# Reading the interface of a peroxiredoxin minibinder

The site on thioredoxin-dependent peroxiredoxin from *Macrostomum lignano* posed a mixed chemical problem: hydrophobic and aromatic side chains lay among acidic residues and backbone polar groups. A 75-residue minibinder had to cover the former without leaving the latter buried and unpaired. All structures and binding effects here came from computation, not measurement.

Target: MPGQDAVCIGDCVPDLAGTAILGDDVGDLNLQAYKSTNHYLVVIFVPSTKRSPRQPSCFAELAQMGEEMVKELHEKFKTYVVGVVDATPEQVGAWMAEEGVEGKSRCLSYPVICDPCGEFSSVFGMWQRGSSGGGLFRGHVIVNETGRLRHVTINHPEISRNQHELFRLVAAFKHTDVHGEVCPAEWKPGDATIIPDAVGSQEFFRKKWGT

Starting binder: MSLEEEARVLEELFKNADIYHVIFLIFMRVEKLIKDKGPEGIKIVREVLERVKDSNADEPIIKEVEEMLDEAEKQ

Structure prediction before any mutation:
């Protein structure tokens, strides 16, 4: 566990499971369960709210990945989303009850893995060791449909995630999977790409910069 | 909850598998049935799969559940 090397870009993510909450259900969720569906997997890591009273709540950050964003990732990009927090199922459940409106607990549109000790998150290098027993970095990973790690973002807990960058990365990986082209700097969905050979590179530069 | 009641709940979840979070509810409940009920759980899930295949349920989700059952039976 601790002291094992984290999974690197290009490696297969090992068989990994954690206790997850989705609505009123609590149970094990195995990361390998998605592979037969030919989907990418996005795992978002959100540190608990115990860090600073001035930061948005853990639920508020998880909820920024709203139902419409999750649906679009699934339907348009064949991508699943799973959340991870450094809290117990009991803490997450209590937190969802406190965030409720009209007497109803507030539910997320995707499952959240409860990782209070960092065993799940350490596999991805997302666990910050510390004097208080450690805590979760803020970040995300993108895993392709065969279980290979394509992307890792790790930020200090004080830096919030840009959800649009997450969408852009998924779109870029999906585009290159189909076309074999390279997404240039500042690429957005719909922009030109570069064919990864001498002829394709010359064509891209001519169109983009007229040289 | 009886196995028949669990089968009815699971079948209803499959009818709504176009709703994203329902997909994961299916996965989690299938895992629980396998863990808690063993061969009888596997049998019930397969019966549900046969019923939902004819109703145009989401094929990738059905395929994943079939893989979960096949893996459990190797144990």
């Amino acid at each position: 566990m601790p002291g094992q090397d984290a999974v690197c870009i290009g490696d297969c993510v090992p068989d990994l499971a954690g206790t997850a909450i989705l609505g009123d259900d609590v149970g094990d969720l195995n990361l390998q369960a998605y592979k037969s569906t030919n989907h990418y997997l996005v795992v978002i890591f959100v540190p608990s709210t115990k860090r600073s009273p001035r930061q948005p709540s853990c639920f508020a950050e998880l909820a920024q990945m709203g139902e419409e964003m999750v649906k679009e990732l699934h339907e348009k990009f064949k991508t699943y989303v799973v959340g991870v927090v450094d809290a117990t199922p009991e803490q997450v459940g209590a937190w969802m009850a406190e965030e409720g409106v009209e007497g109803k607990s507030r539910c997320l549109s995707y499952p959240v893995i409860c990782d209070p000790c960092g065993e799940f998150s350490s596999v991805f290098g997302m666990w910050q060791r510390g004097s208080s027993g450690g805590g979760l970095f803020r970040g995300h990973v993108i895993v392709n449909e065969t279980g290979r790690l394509r992307h890792v973002t790790i930020n200090h807990p004080e830096i919030s995630r840009n959800q649009h960058e997450l969408f852009r990365l998924v779109a870029a990986f999906k585009h290159t999977d189909v076309h074999g082209e390279v997404c240039p700097a500042e690429w957005k969905p719909g922009d030109a790409t570069i064919i990864p050979d001498a002829v394709g590179s010359q064509e891209f530069f001519r169109k983009k910069w007229g040289t | 909850m009886s196995l028949e009641e669990e089968a009815r709940v699971l079948e209803e979840l499959f009818k709504n598998a176009d709703i994203y979070h329902v997909i994961f509810l299916i996965f989690m409940r299938v895992e629980k049935l396998i863990k808690d009920k063993g061969p009888e759980g596997i049998k019930i899930v397969r019966e549900v799969l046969e019923r939902v295949k004819d109703s145009n349920a989401d094929e990738p989700i059905i395929k994943e559940v079939e893989e979960m059952l096949d893996e459990a039976e190797k144990q």

Every replacement was in the binder, and each mutant was built on and compared with the template, the best design up to that point.

## 1. Glu31 and Glu64

The first mutant had arginine in place of Glu31, which grazed target Asp28 and Asn30, and asparagine in place of Glu64, which rested on target Ala33. The pair was predicted to be neutral for binding and was not kept. Asn64 hydrogen-bonded to the backbone of target Ala33 and Ser36, to no evident benefit, while Arg31 stayed peripheral.

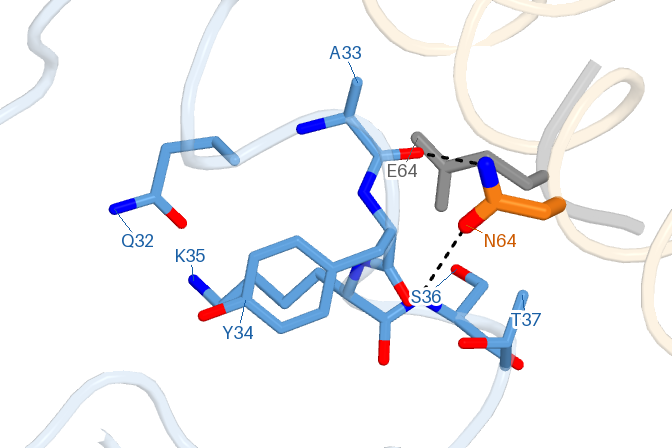
Asparagine (orange) in place of Glu64 (gray), beside target Ala33, Ser36 and Thr37 (blue). In every panel, a dashed line is a polar contact in that particular model; the text goes by what most predictions agree on, which may be fewer bonds.

## 2. Ile23 and Phe24

Glutamine went in place of Ile23, which brushed target His74 and Tyr80, and methionine in place of Phe24, which lay against target Leu22, Tyr80 and Pro111. Modelled binding rose sharply, and this mutant became the template. Gln23 hydrogen-bonded to both His74 and Tyr80, while Met24 retained Tyr80 and Pro111. Binder Met28 gained a backbone hydrogen bond with target Asp28. A polar partner and a more pliable side chain may together have seated helix 2 better.

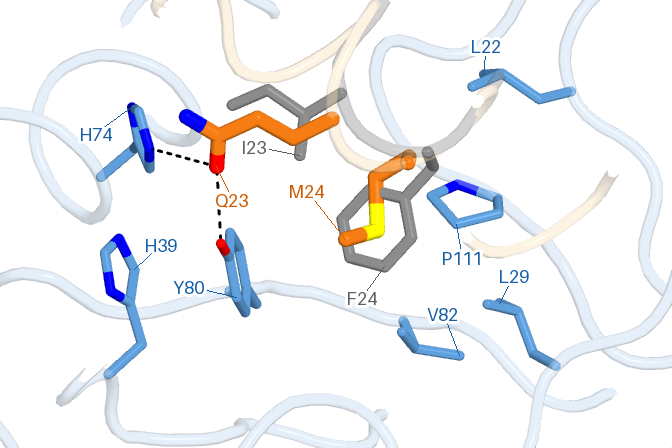
Glutamine in place of Ile23 and methionine in place of Phe24, near target His74, Tyr80 and Pro111.

## 3. Phe27, Lys35 and Glu64

This mutant carried leucine in place of Phe27, proline in place of Lys35 and lysine in place of Glu64. Phe27 had touched target Tyr80, Lys35 had paired with target Asp28, and Glu64 by now hydrogen-bonded to the target backbone from Tyr34 to Ser36. Predicted engagement waned severely, leaving no reliable pose. Proline could have disrupted helix 2, and lysine cannot accept hydrogen bonds as glutamate does.

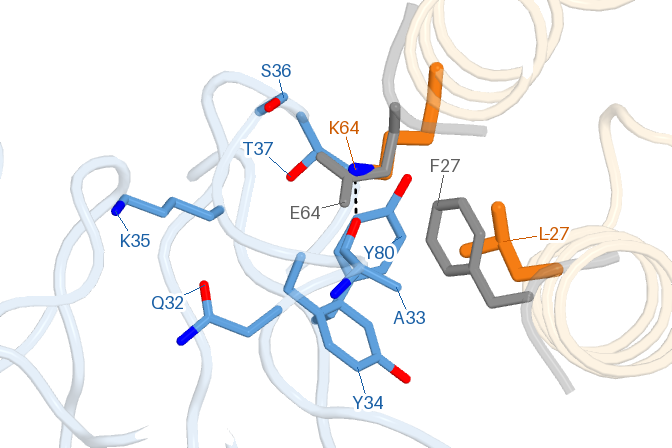
Lysine in place of Glu64 and leucine in place of Phe27, with target Gln32 to Thr37 and Tyr80.

## 4. Lys32 and Glu64

Tryptophan in place of Lys32, which lay over target Gly27, accompanied lysine in place of Glu64, the partner of target Ala33 to Thr37. The combination was predicted to be highly detrimental. No dependable placement emerged; either the bulky indole or the charge reversal could have been responsible.

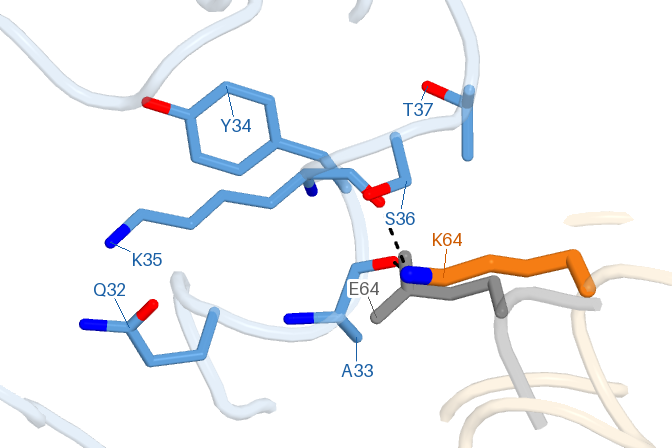
Lysine in place of Glu64, beside target Gln32 to Thr37.

## 5. Tyr20 and Leu25

Asparagine was tried in place of Tyr20, which contacted target Val70, His74, Tyr80, Tyr110 and the Val81 backbone, with histidine in place of Leu25, which covered target Leu22 and Asp25. Binding dropped steeply in the model. Asn20 reached only His74 and Tyr80, probably too short to fill the site. His25 added a hydrogen bond to target Asp25, but binder Met28 lost its backbone bond.

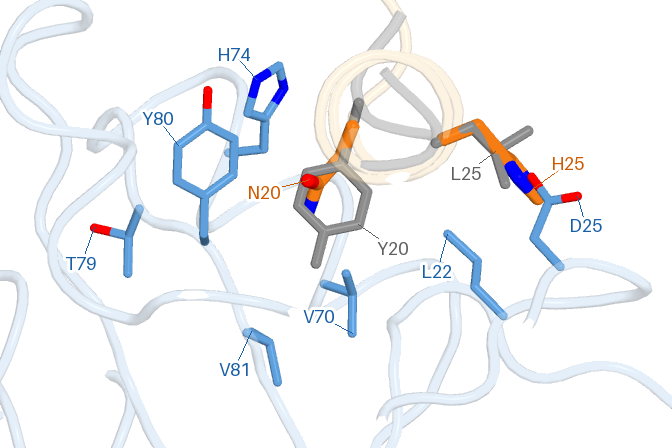
Asparagine in place of Tyr20 and histidine in place of Leu25, with target Leu22, Asp25, His74 and Tyr80.

## 6. Asp18 and Met68

Asparagine stood in place of Asp18, a loop residue grazing target His74, and tryptophan in place of Met68, which touched target Ala33. Computed engagement fell greatly, and the binder found no convincing pose. Tryptophan may have crowded helix 4, though such sparse contacts explained little.

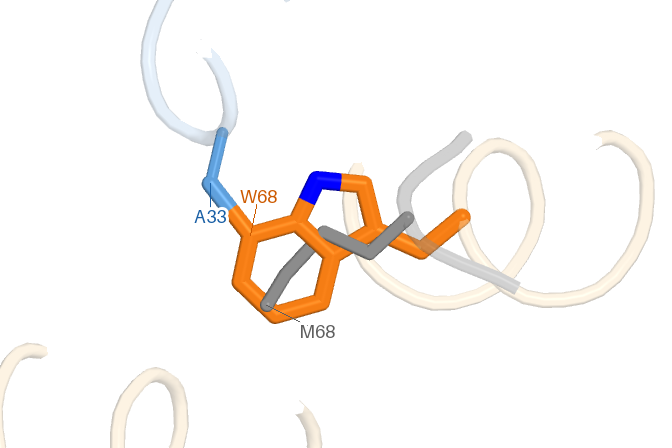
Tryptophan in place of Met68, next to target Ala33.

## 7. Phe27, Glu31 and Pro60

The replacements were tryptophan in place of Phe27, histidine in place of Glu31 and threonine in place of Pro60. The originals had met target Tyr80, Asp28 and Asn30, and, faintly, Ser36 and Thr37, respectively. The set was predicted to harm binding badly, and the docking became uncertain. Tryptophan might not have fitted beside Tyr80, but its effect was not isolated.

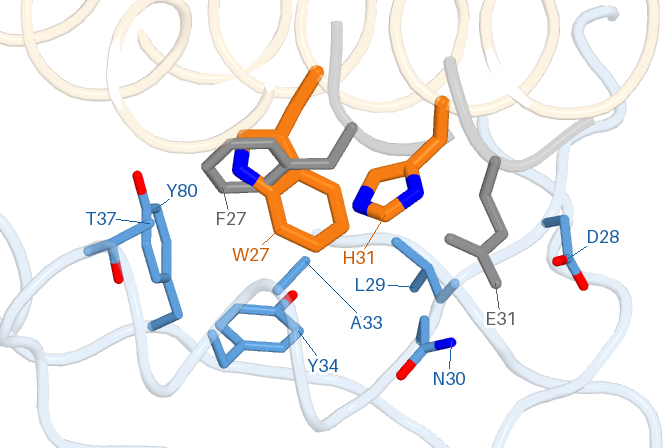
Tryptophan in place of Phe27 and histidine in place of Glu31, with target Asp28, Asn30 and Tyr80.

## 8. Tyr20 and Glu31

Histidine went in place of Tyr20, which sat among target Val70, His74, Tyr80 and Tyr110, and threonine in place of Glu31, which touched target Asp28 and hydrogen-bonded to Asn30. Binding rose, according to the model, and both were carried forward. His20 kept the ring's packing and hydrogen-bonded to the backbone of both target Val81 and Ser109, plausibly through its two ring nitrogens. Thr31 may also have eased repulsion from Asp28.

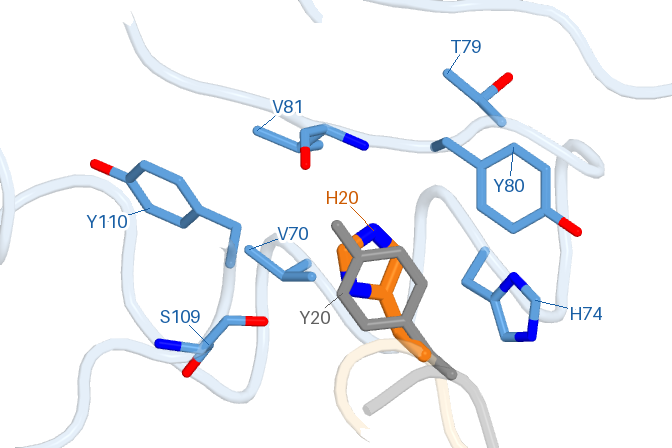
Histidine in place of Tyr20, among target Val70, His74, Tyr80, Val81, Ser109 and Tyr110.

## 9. His21 and Pro60

Here asparagine was in place of His21, which skimmed target Leu22 and Ser109, and arginine in place of Pro60, which rested on target Thr37. Predicted engagement persisted essentially unchanged, so the template stayed. Asn21 bonded to the target Leu108 backbone and Arg60 still touched Thr37, but binder Met28 lost some packing, perhaps offsetting any gain.

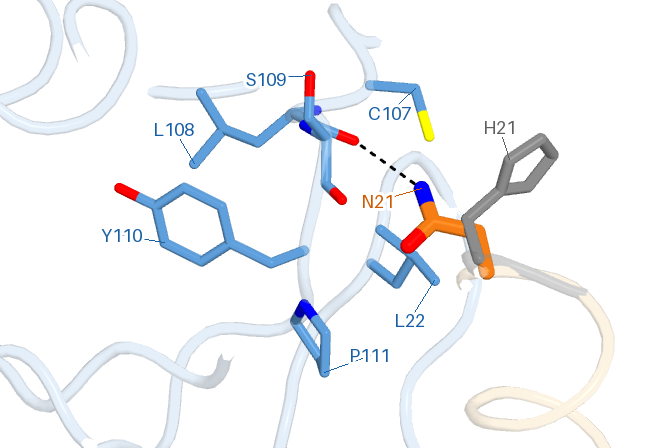
Asparagine in place of His21, near target Leu22, Leu108 and Ser109.

## 10. Val22, Glu64 and Glu67

This mutant had alanine in place of Val22, tyrosine in place of Glu64 and methionine in place of Glu67. Val22 had no lasting target contact, Glu64 bonded to target Tyr34 through Ser36, and Glu67 grazed Ser36. The replacements were predicted to be neutral and were set aside. Tyr64 packed against target Ala33, Ser36 and Thr37 without glutamate's hydrogen bonds, suggesting that those bonds were not indispensable.

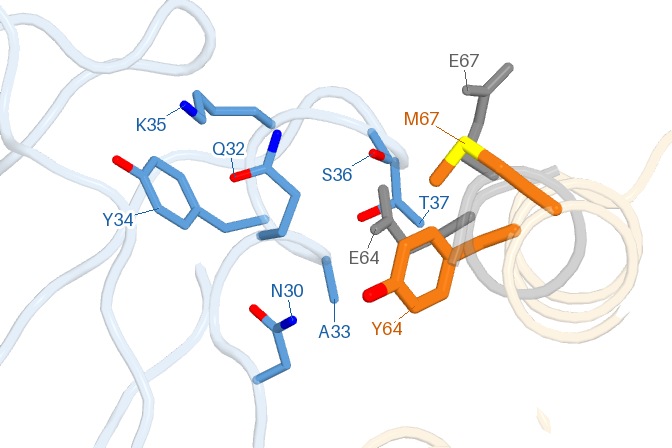
Tyrosine in place of Glu64 and methionine in place of Glu67, along target Ala33 to Thr37.

## 11. Ile19, Pro60 and Ile61

Glutamate was tried in place of both Ile19 and Pro60, with valine in place of Ile61. Ile19 had brushed target His74, while Pro60 touched target Thr37 and Ile61 scarcely did. Modelled binding improved, making this the template. Glu60 formed a salt bridge with target Lys78, a plausible source of the gain, although all three changed together. Glu19 and Val61 remained marginal.

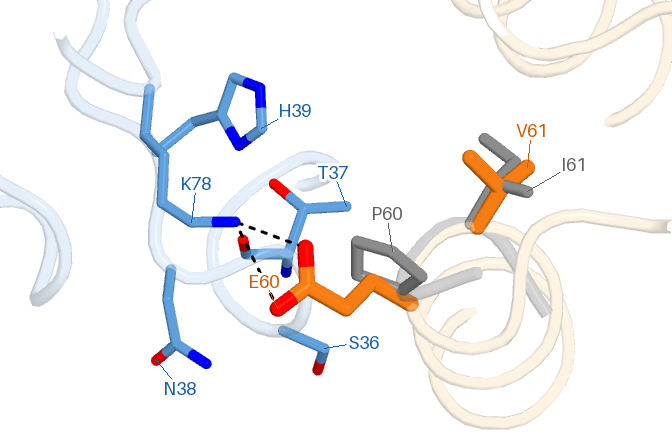
Glutamate in place of Pro60 and valine in place of Ile61, near target Thr37 and Lys78.

## 12. His20 and Arg29

Threonine in place of His20, which bridged the backbone of target Val81 and Ser109, came with histidine in place of Arg29, which paired with target Asp25. Computed engagement waned. Thr20 touched only target His74, and His29 offered a hydrogen bond instead of the salt bridge. Both shorter side chains probably gave up useful interactions.

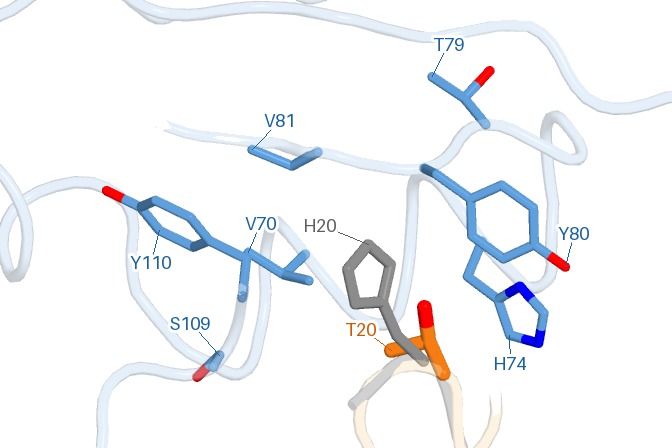
Threonine in place of His20, with target His74, Tyr80, Val81 and Ser109.

## 13. Arg29, Thr31 and Lys32

Glutamine went in place of Arg29, glutamate in place of Thr31 and tryptophan in place of Lys32. The originals had faced target Asp25, Asp28 and Gly27, respectively. The trio was predicted to be strongly detrimental, with no trustworthy pose. Removing two positive charges and adding a negative one likely suited this acidic strand poorly.

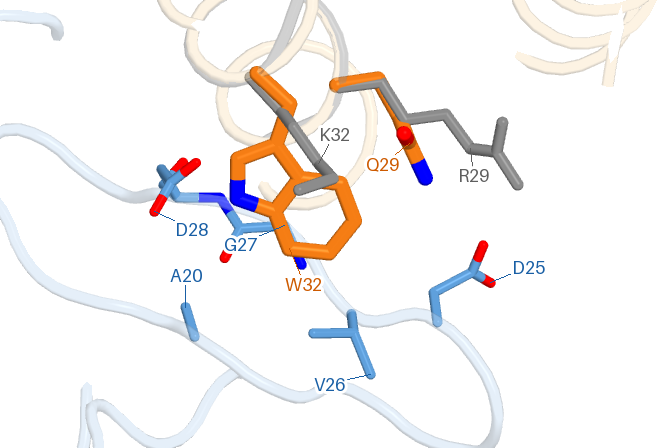
Tryptophan in place of Lys32 and glutamine in place of Arg29, laid onto the template's pose beside target Asp25 to Asp28.

## 14. His20 and Glu64

Lysine was tried in place of His20, which nestled by target Tyr80 and Val81, and arginine in place of Glu64, which bonded to target Tyr34 through Ser36. Binding plunged in the model, and no settled pose remained. Lysine probably could not mimic the ring, and a cation at binder position 64 again accompanied a large loss.

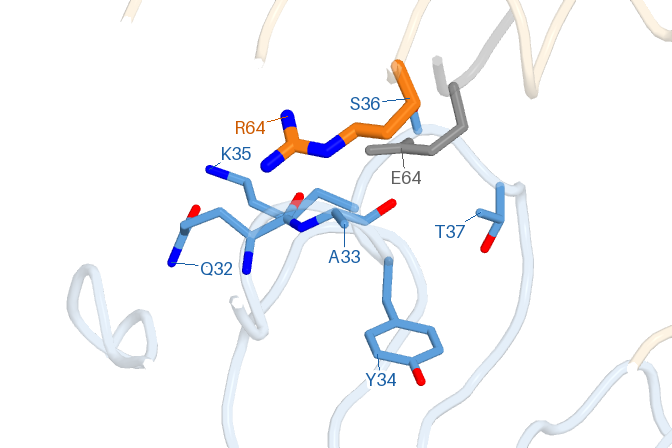
Arginine in place of Glu64, beside target Gln32 to Thr37.

## 15. Met28 and Glu64

Leucine stood in place of Met28, which spread across target Ala20 to Leu22, Asp25, Gly27, Leu29 and Pro111, and phenylalanine in place of Glu64, which lined target Ala33 to Thr37. Predicted engagement weakened greatly. Leu28 kept only Leu22, Gly27 and Leu29 and lost the backbone bond to target Asp28; Phe64 packed without hydrogen bonds. Since tyrosine had been tolerated at 64, leucine's shorter reach was the likelier cause, though unproven.

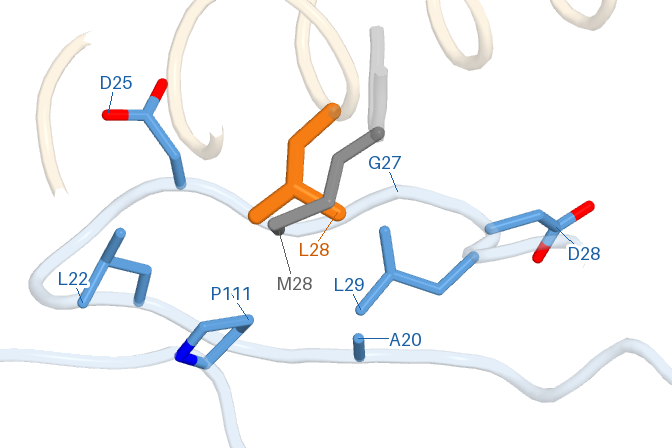
Leucine in place of Met28, among target Ala20, Leu22, Gly27, Leu29 and Pro111.

## 16. Glu19 and Leu25

Methionine in place of Glu19, which grazed target His74, joined alanine in place of Leu25, which covered target Leu22 and Asp25. The pair was predicted to be very damaging to binding. Met19 stayed peripheral, Ala25 hardly reached the target, and binder Met28 lost packing and its backbone bond. Leu25 may therefore have supported Met28 as well as supplying its own contacts.

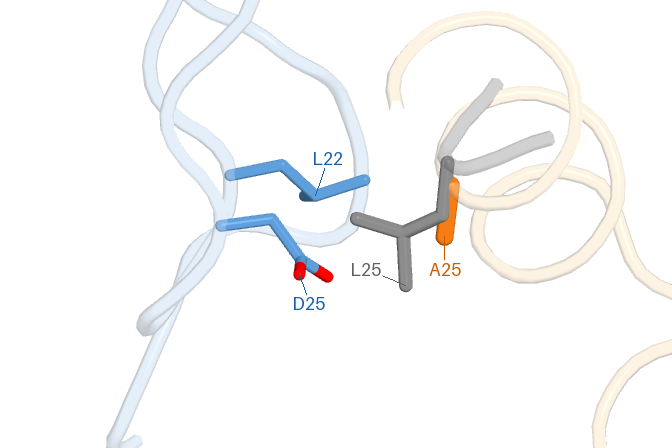
Alanine in place of Leu25, opposite target Leu22 and Asp25.

## What this target wants from a binder

The best design was mutant 11, predicted to bind far better than the start through a confidently modelled interface. It carried Glu19, His20, Gln23, Met24, Thr31, Glu60 and Val61.

Final binder: MSLEEEARVLEELFKNADEHHVQMLIFMRVTKLIKDKGPEGIKIVREVLERVKDSNADEEVIKEVEEMLDEAEKQ

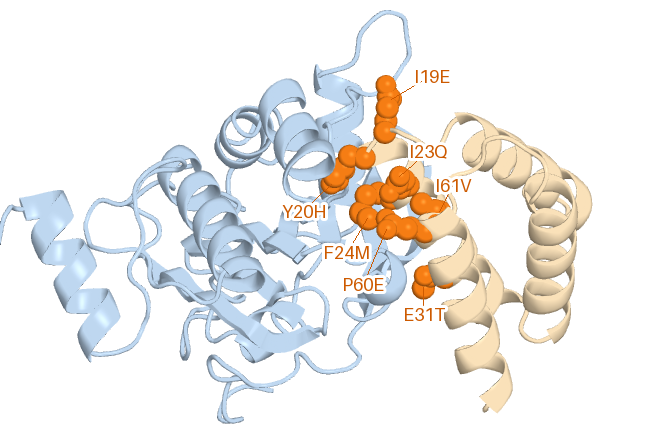
The final complex, with the target pale blue, the binder pale orange and side chains differing from the start as orange spheres.

Helix 2 of the binder carried most of the interface. The predictions favored a hydrogen-bonding ring at position 20, preferably histidine, against the target Val81 and Ser109 backbone. They favored glutamine at 23 and methionine at 24 beside target Tyr80, with Phe27 retained. Leu25 and the long, flexible Met28 covered the patch around target Leu22, while Arg29, Lys35 and an uncharged Thr31 suited target Asp25 and Asp28. On helix 4, the predictions favored glutamate at 60 opposite target Lys78, and glutamate at 64 along target Ala33 to Thr37, although asparagine and tyrosine were tolerated there.

The predictions disfavored mutants with a non-aromatic residue at 20, a replacement for Leu25, Phe27 or Met28, a cation at 64, proline at 35, or tryptophan at 32 or 68. Because every mutant combined replacements, each of these preferences remained an inference.